# Designing a minibinder against a YkgJ family protein

The target is a YkgJ family cysteine cluster protein from Armatimonas sp. Its binding site is mostly loops, with a short strand and parts of helices, and mixes aromatic and other nonpolar side chains with scattered charges.

Target sequence: MAEPLRIIGETTEPQQSWTRFLERRSALEAEMLLEVCNGCDHCGTRCMAGFGVTQPEWEAVQAFLAEQPVTELERIEAQEKEVAWPGADEFDARVRYCRFRDMEKNRCSIYPVRPTICRLFGHTQWLPCPIEAVSSYPDSAATLWNAYRTEKRKPWEEWQEEENNGYMSNA

Starting minibinder, 82 residues: MSEEDMERLVDVRVKIHKRIDSIPNPDEELKYKLRYGMSAVTISGAEGIKLMLFVLRELKKEYKDDEELRSLLDEAISILEQ

In silico complex, binder last:
């Protein structure tokens, strides 16, 4: 007796889709030499405010933050994130960094749980390593981006606002 | 920005990187800034677009006599400014 096939194309169930995405991401990342970037901050100006993350990514960050010292979270949140872009003194060019960038230590305070977009920094042909420590750009990073870009994503602040209003996790 | 425009922008950026990498004795600071600061496709924010436009315009000034590169830079700027 055969079970009927599920109709997959009519659902966008985030949990099942995200689990499959993470399995695929892990396989693709094996080709990307991400260990080279541990402790490096040359991609640090790419940590700009305004990028979007998926709901599961926001939830993973919340879980990570719950395990961090409150005083560290407060220190990082209080830091000024809008600064002049280095080397742009002649052109009123400013950048607003991500809320989780530690501006005193020049590092991401959520590095272990950084979203997929942040894992692509320095690993694509169109956003390559600024110091060429990563000098090979396999198709796996482009494949990862193409899979990720279709996911619903919102900035940190928008997820936070929805959570504060009780809309997010109850849906 | 449309999905088509994003795809065009990614393609043009790859060509820009390839062209800059082929120039003998490039301005290393601008090459670093291009590699360091460019991600409008992956960062959905006004700051990313502003930074990318800044770097593209600086490259255009530095390499004004490189017609191939200028054409690519103009295309990227056009996509970002619409």

Binder helix 1 lies against target W126 and R149, helix 2 runs along the target loop from L127 to E132, and helix 3 covers target W85 and F91. All structures and binding changes are computed, reflecting a model's assessment of each interface rather than measurement. Each design mutates the current lead, meaning the best binder so far.

## Contacts across the three helices

Q: What does Y32N+I43L+E47A do to the starting design?

A: Predicted binding is weaker, so the mutations are dropped. Binder Y32 hydrogen-bonds to target H42 and E47 rests against target V95 and R96, while I43 has no consistent partner. Shortening the first two may cost contacts, but the variant cannot be placed reliably.

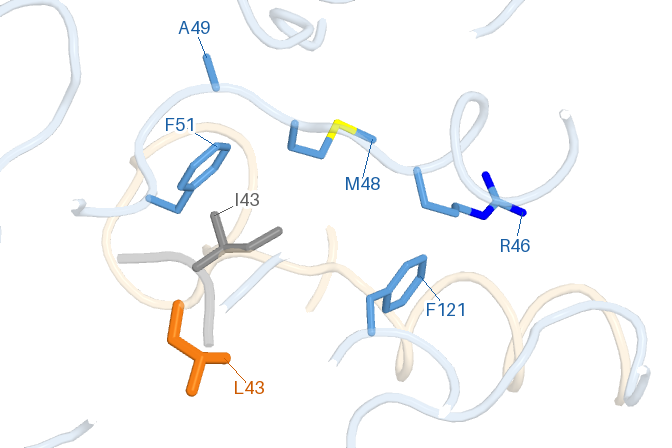
I43L near target M48, F51 and F121, with the old side chain gray, the new one orange and target residues blue. Dashes in these pictures mark polar contacts in a single prediction; the description keeps to bonds found in a majority of the models.

Q: How does V10E+Y36F+E58D fare?

A: It scores below the starting design, where V10 touches target W126, Y36 meets target H42, T45 and P130, and E58 meets target F91. A charge beside tryptophan may be unfavorable, though the new binding geometry is uncertain.

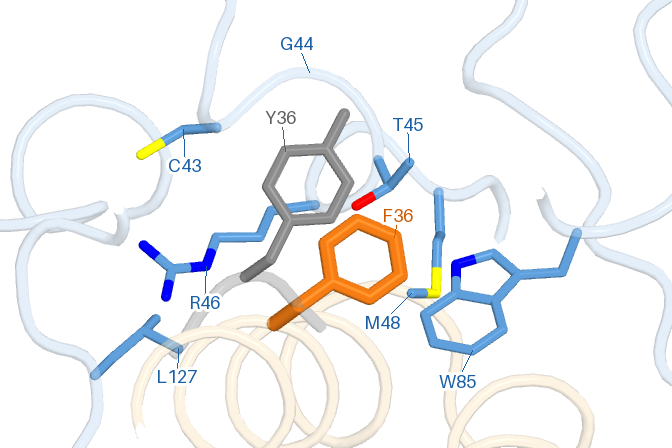
Y36F, overlaid on the earlier pose, near target T45, R46 and M48.

Q: What follows from I43W+G45H+F54L?

A: The modelled interface deteriorates. Binder G45 only grazes target G50, whereas F54 lies against target W85, F91 and A93. Added bulk at 43 and 45 or the lost ring at 54 could be responsible; no dependable structure separates these possibilities.

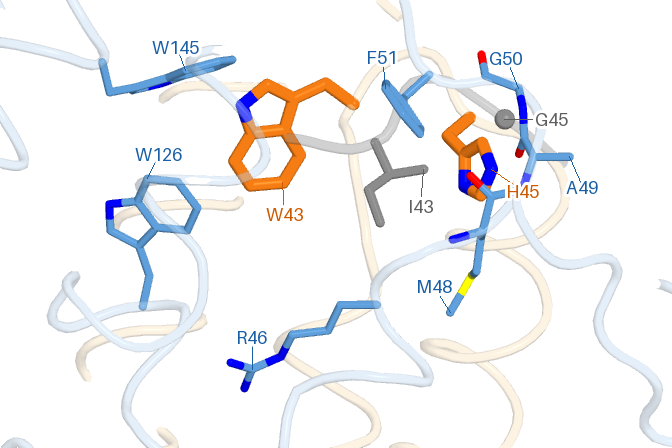
I43W+G45H, overlaid on the earlier pose, near target M48, G50 and F51.

Q: Does S44N+F54M+E58M change predicted binding?

A: It stays about level, and the starting design remains the current lead. Binder N44 gains a hydrogen bond to the target A49 backbone. Both methionines keep their predecessors' aromatic partners, including target F91, suggesting that position 54 does not require a ring.

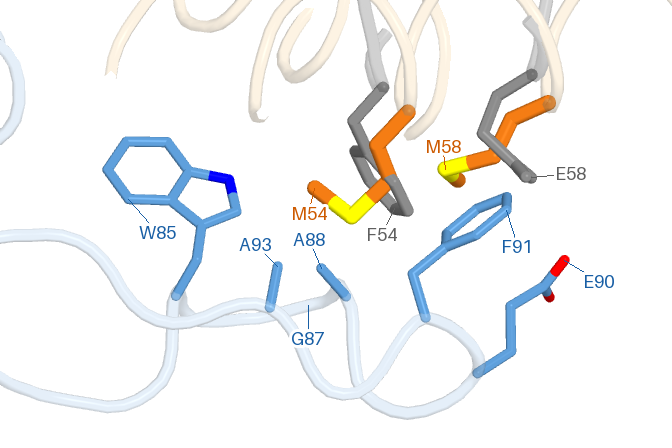
F54M+E58M beside target W85, F91 and A93.

Q: What about Y32F+I43L+S44K?

A: This is a poorer predicted binder, with no clear placement. Binder F32 lacks the hydroxyl that bonds to target H42, and K44 puts a long, charged chain where serine skims target G50. Neither effect is isolated from I43L.

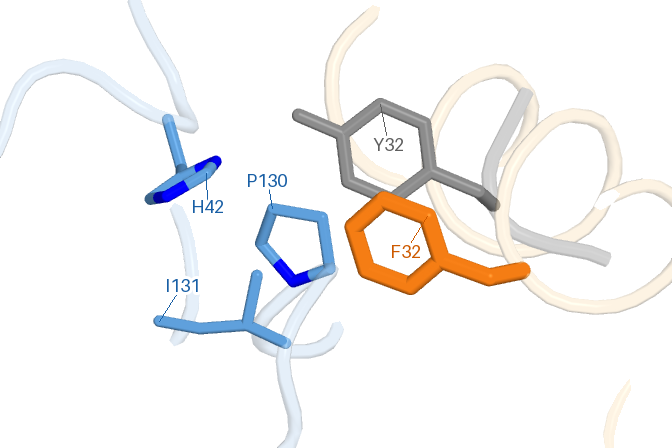
Y32F, overlaid on the earlier pose, near target H42, P130 and I131.

Q: How does the interface respond to H17L+K33Y+G48I?

A: The mutations are predicted to diminish binding. Originally, H17 touches target W126 and P128, K33 bonds to the target G87 backbone, and G48 brushes target M48. Lost contacts or crowding are plausible, but the new arrangement is unresolved.

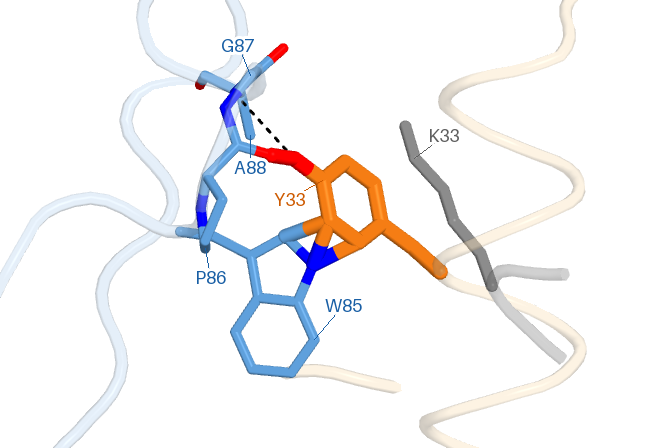
K33Y beside the target loop from W85 to A88.

Q: Where does G37Q+E47Y+V55I rank?

A: It scores below the current lead. Binder G37 has no stable partner, E47 meets target V95 and R96, and V55 meets target W85. Each replacement is larger and might crowd the interface, although the modelled complex is too uncertain to tell.

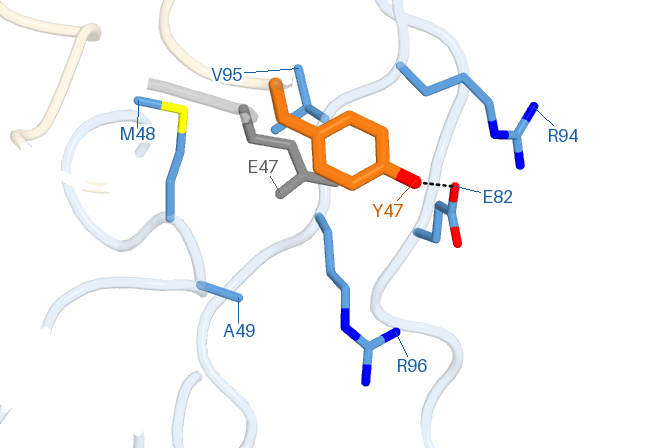
E47Y near target R94, V95 and R96.

Q: What is the effect of E7D+K50R+E58R?

A: Predicted binding is essentially unchanged, so the current lead stands. Binder D7 keeps the salt bridge to target R149, R50 still bonds to the target R94 backbone, and R58 still touches target F91 despite the charge reversal. Binder Y32 loses its bond to target H42, suggesting that bond is dispensable.

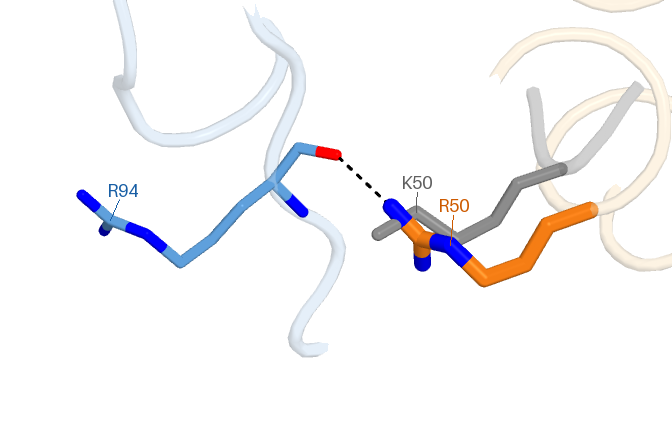
K50R beside target R94.

## Helix 2 and the surface around target M48

Q: What happens with R13D+Y36K+S44Q?

A: Predicted binding is far stronger, and this becomes the current lead. The binder shifts. Where Y36 lay against target H42, T45 and P130, K36 touches target M48, W85 and P130 and hydrogen-bonds to Y97 and the T45 backbone. Lysine's long carbon chain and polar tip seem suited to this mixed surface.

Binder Q44 reaches further than serine, meeting target M48 and bonding to the R96 backbone, and binder M38 gains target P128. Helix 1 gives up contacts: D13 loses arginine's hold on target W126, and E7 its salt bridge to target R149. No single mutation can be credited.

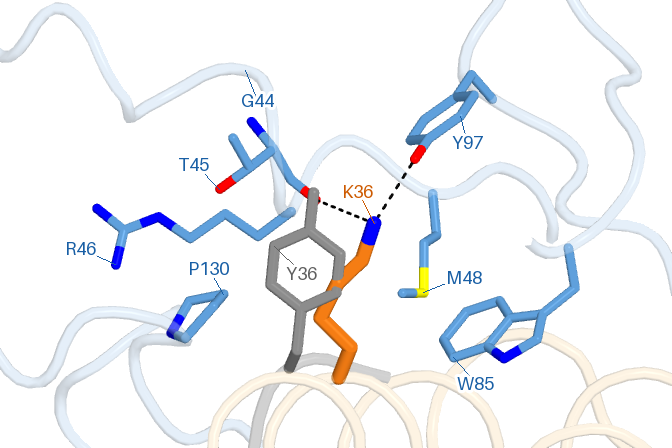
Y36K among target T45, M48, W85, Y97 and P130.

Q: How does E3Q+I43S+E58G compare with the current lead?

A: It scores far below and has no trustworthy placement. In the current lead, I43 now nestles among target M48, G50, F51, I117 and L127, a nonpolar patch that serine would probably fill poorly. E3Q also removes the charge paired with target R149, while binder E58 has only a glancing contact to lose.

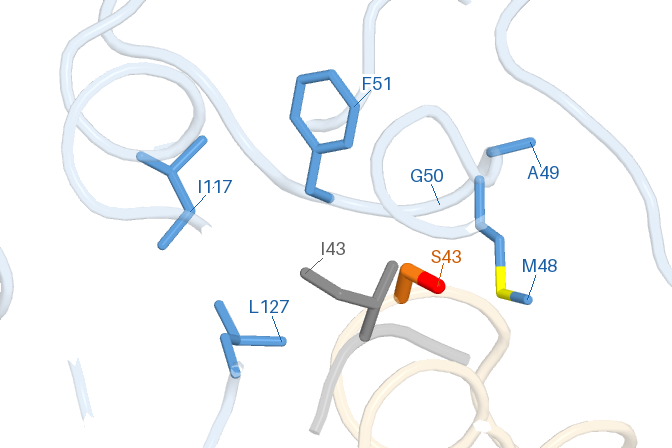
I43S near target M48, F51, I117 and L127.

Q: What does K36M+Q44G+L51K do?

A: The modelled interface deteriorates sharply, leaving the binder's position uncertain. Methionine and glycine cannot reproduce the side-chain hydrogen bonds of binder K36 and Q44. L51K adds a charge where leucine lies against target W85 and V95. Any of these could contribute.

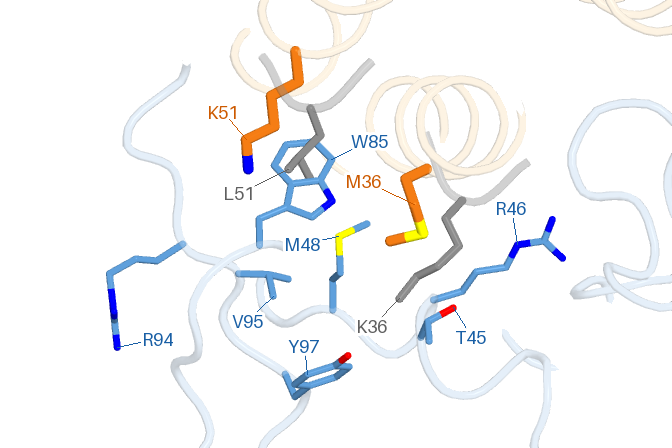
K36M+L51K near target M48, W85, V95 and Y97.

Q: And S39T+E47D+F54S?

A: The modelled interface improves, and all three mutations carry forward. Binder S39 touched target L127 and bonded to the P128 backbone; T39 instead meets target M48 and F121, perhaps helped by its extra methyl group. Binder D47 loses glutamate's salt bridge to target R96, and S54 keeps target F91 but gives up W85, G87 and A88. Given those losses, the contacts only partly explain the gain.

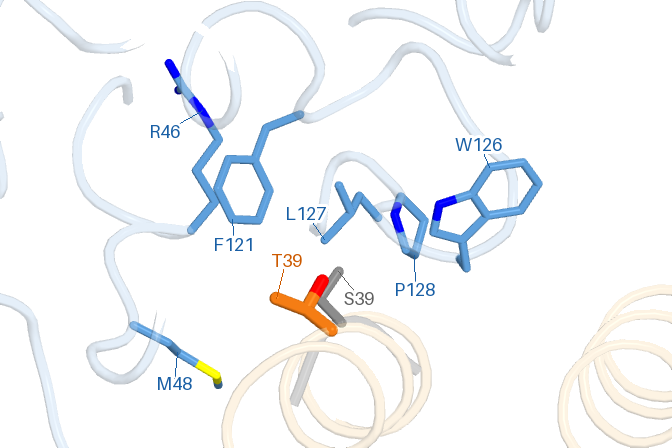
S39T near target M48, F121, L127 and P128.

## The target loops around W85 and P130

Q: What comes of R35F+K36T+Q44L?

A: It is a much poorer predicted binder. Binder F35 stays against target P128 and P130 but loses the salt bridge to E132, and the shorter T36 no longer reaches target Y97 or P130. Binder L44 gains nonpolar contact with target M48, G50 and F51, apparently too little to compensate.

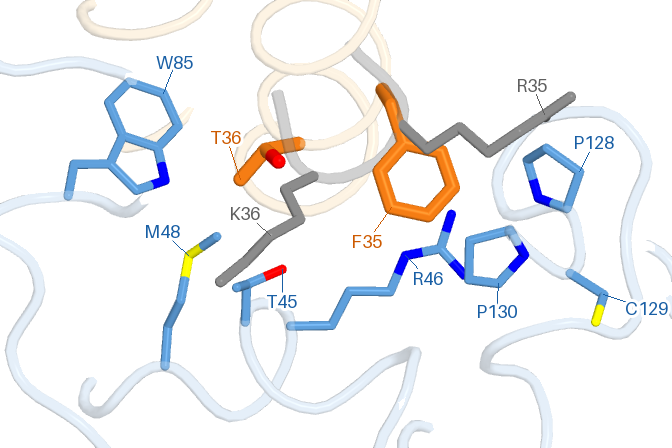
R35F+K36T near target R46, M48, W85, P128 and P130.

Q: How does E3D+K33R+K50R perform?

A: Predicted binding is much weaker, although every charge is preserved. Binder D3 still pairs with target R149, R33 keeps the bond to the target P86 backbone but leaves W85, and R50 loses an already faint contact. Elsewhere, binder R35 loses its salt bridge to target E132 and Y32 leaves target I131, so the cost may be indirect.

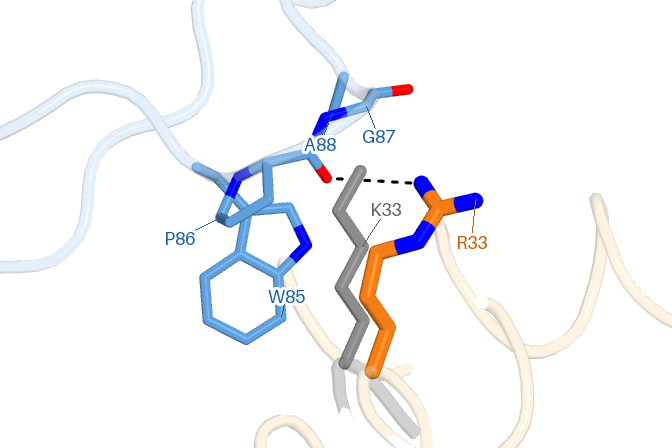
K33R beside target W85, P86, G87 and A88.

Q: What does K33I+K36I+Q44L change?

A: It is predicted to diminish binding greatly. Binder I33 meets target W85, A88 and F91, while I36 and L44 both touch target M48, but the lysines' hydrogen bonds to target P86 and Y97 disappear. The binder shifts, with E3 trading target R149 for N146 and Y32 leaving target P130 and I131.

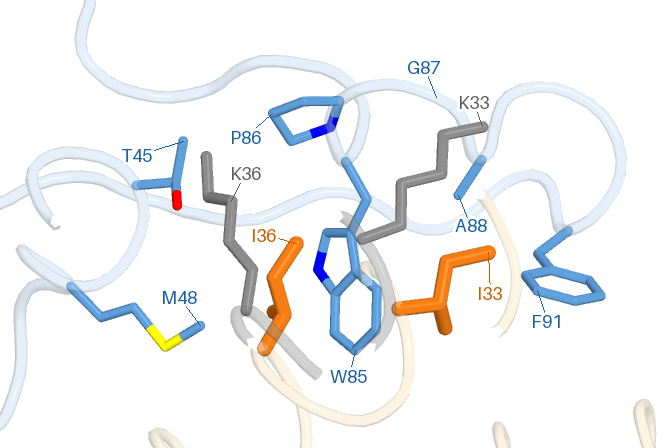
K36I+K33I near target M48, W85, A88 and F91.

Q: Where does K36F+Q44G+L51K land?

A: It scores far below the current lead. Binder F36 meets target T45, R46 and W85 without lysine's bond to Y97, and G44 has no lasting contact. Binder K51 bonds to the target R94 backbone but loses V95. In the shifted complex, binder E3 and Y32 also lose partners, which may add to the cost.

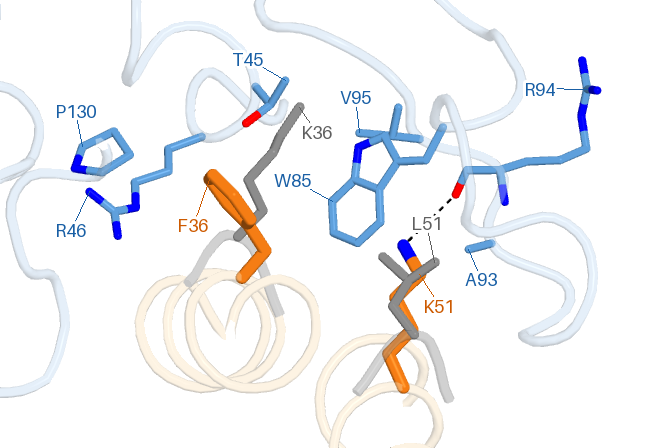
K36F+L51K near target T45, R46, W85 and R94.

Q: What is the result of R35Y+K36H+T39I?

A: The modelled interface deteriorates severely, and no reliable arrangement emerges. The mutations replace binder R35, paired with target E132, K36, bonded to target Y97, and T39, seated against target M48 and F121. Disturbing these neighboring contacts together may unseat helix 2.

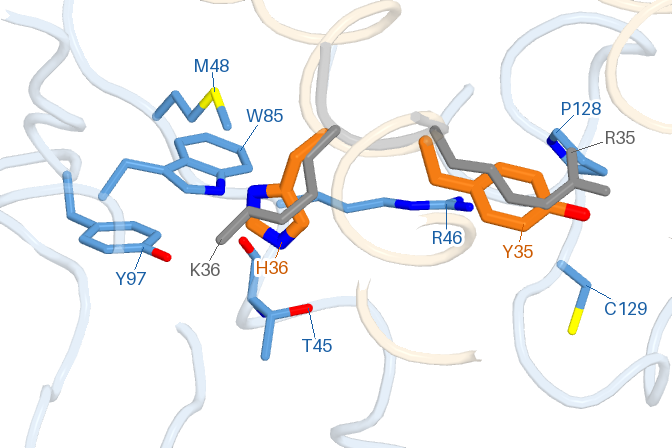
R35Y+K36H near target M48, W85, Y97 and P128.

Q: How does K36F+G37A+T39N fare?

A: It scores about the same as the current lead, which is retained. Binder F36 trades lysine's hydrogen bond for packing among target M48, W85, V95 and Y97. Binder N39 keeps target M48, swaps F121 for L127 and bonds to the P128 backbone, while binder A37 makes no consistent contact. Lysine at 36 is thus replaceable in this combination, hinting that Q44G+L51K contributed to the earlier drop with K36F.

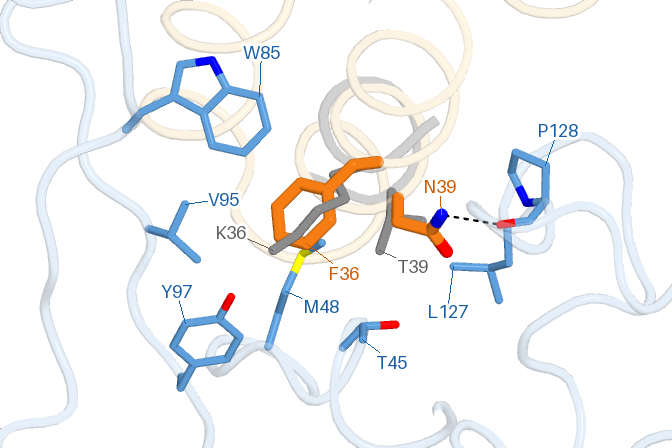
K36F+T39N near target M48, W85, Y97, L127 and P128.

## The interface as a whole

The best design carries R13D+Y36K+S39T+S44Q+E47D+F54S. It is a far better predicted binder than the start, with a confidently modelled interface.

Final sequence: MSEEDMERLVDVDVKIHKRIDSIPNPDEELKYKLRKGMTAVTIQGADGIKLMLSVLRELKKEYKDDEELRSLLDEAISILEQ

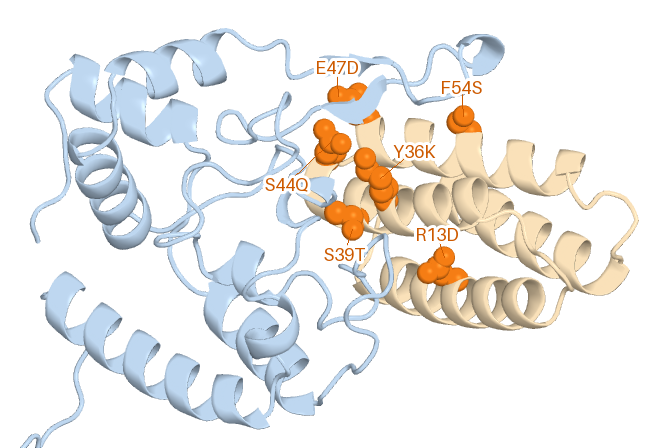
The final complex, with the target pale blue, the binder pale orange and side chains that differ from the start as orange spheres.

The predictions favor an interface centered on binder helix 2. Position 36 suits a side chain that spans target M48 and W85 and reaches Y97: lysine, or phenylalanine alongside G37A+T39N. They also favor arginine at 35 to pair with target E132, lysine at 33 against target W85 and P86, a compact threonine or asparagine at 39, and nonpolar isoleucine at 43 against target M48 and F51. Glutamine at 44 is worth keeping despite its faint final contacts, since every design replacing it scores far lower.

On the flanks, the favored design has an acid at 3 for target R149, valine at 10 on target W126, tyrosine at 32 on target P130 and I131, and nonpolar residues at 51 and 55 on target W85. Binder position 54 needs no aromatic ring.

The predictions argue against aromatic replacements at 35, serine at 43, lysine at 51, and trading several of helix 2's polar contacts for nonpolar packing at once. Because the mutations come in groups, each preference is an inference from combinations.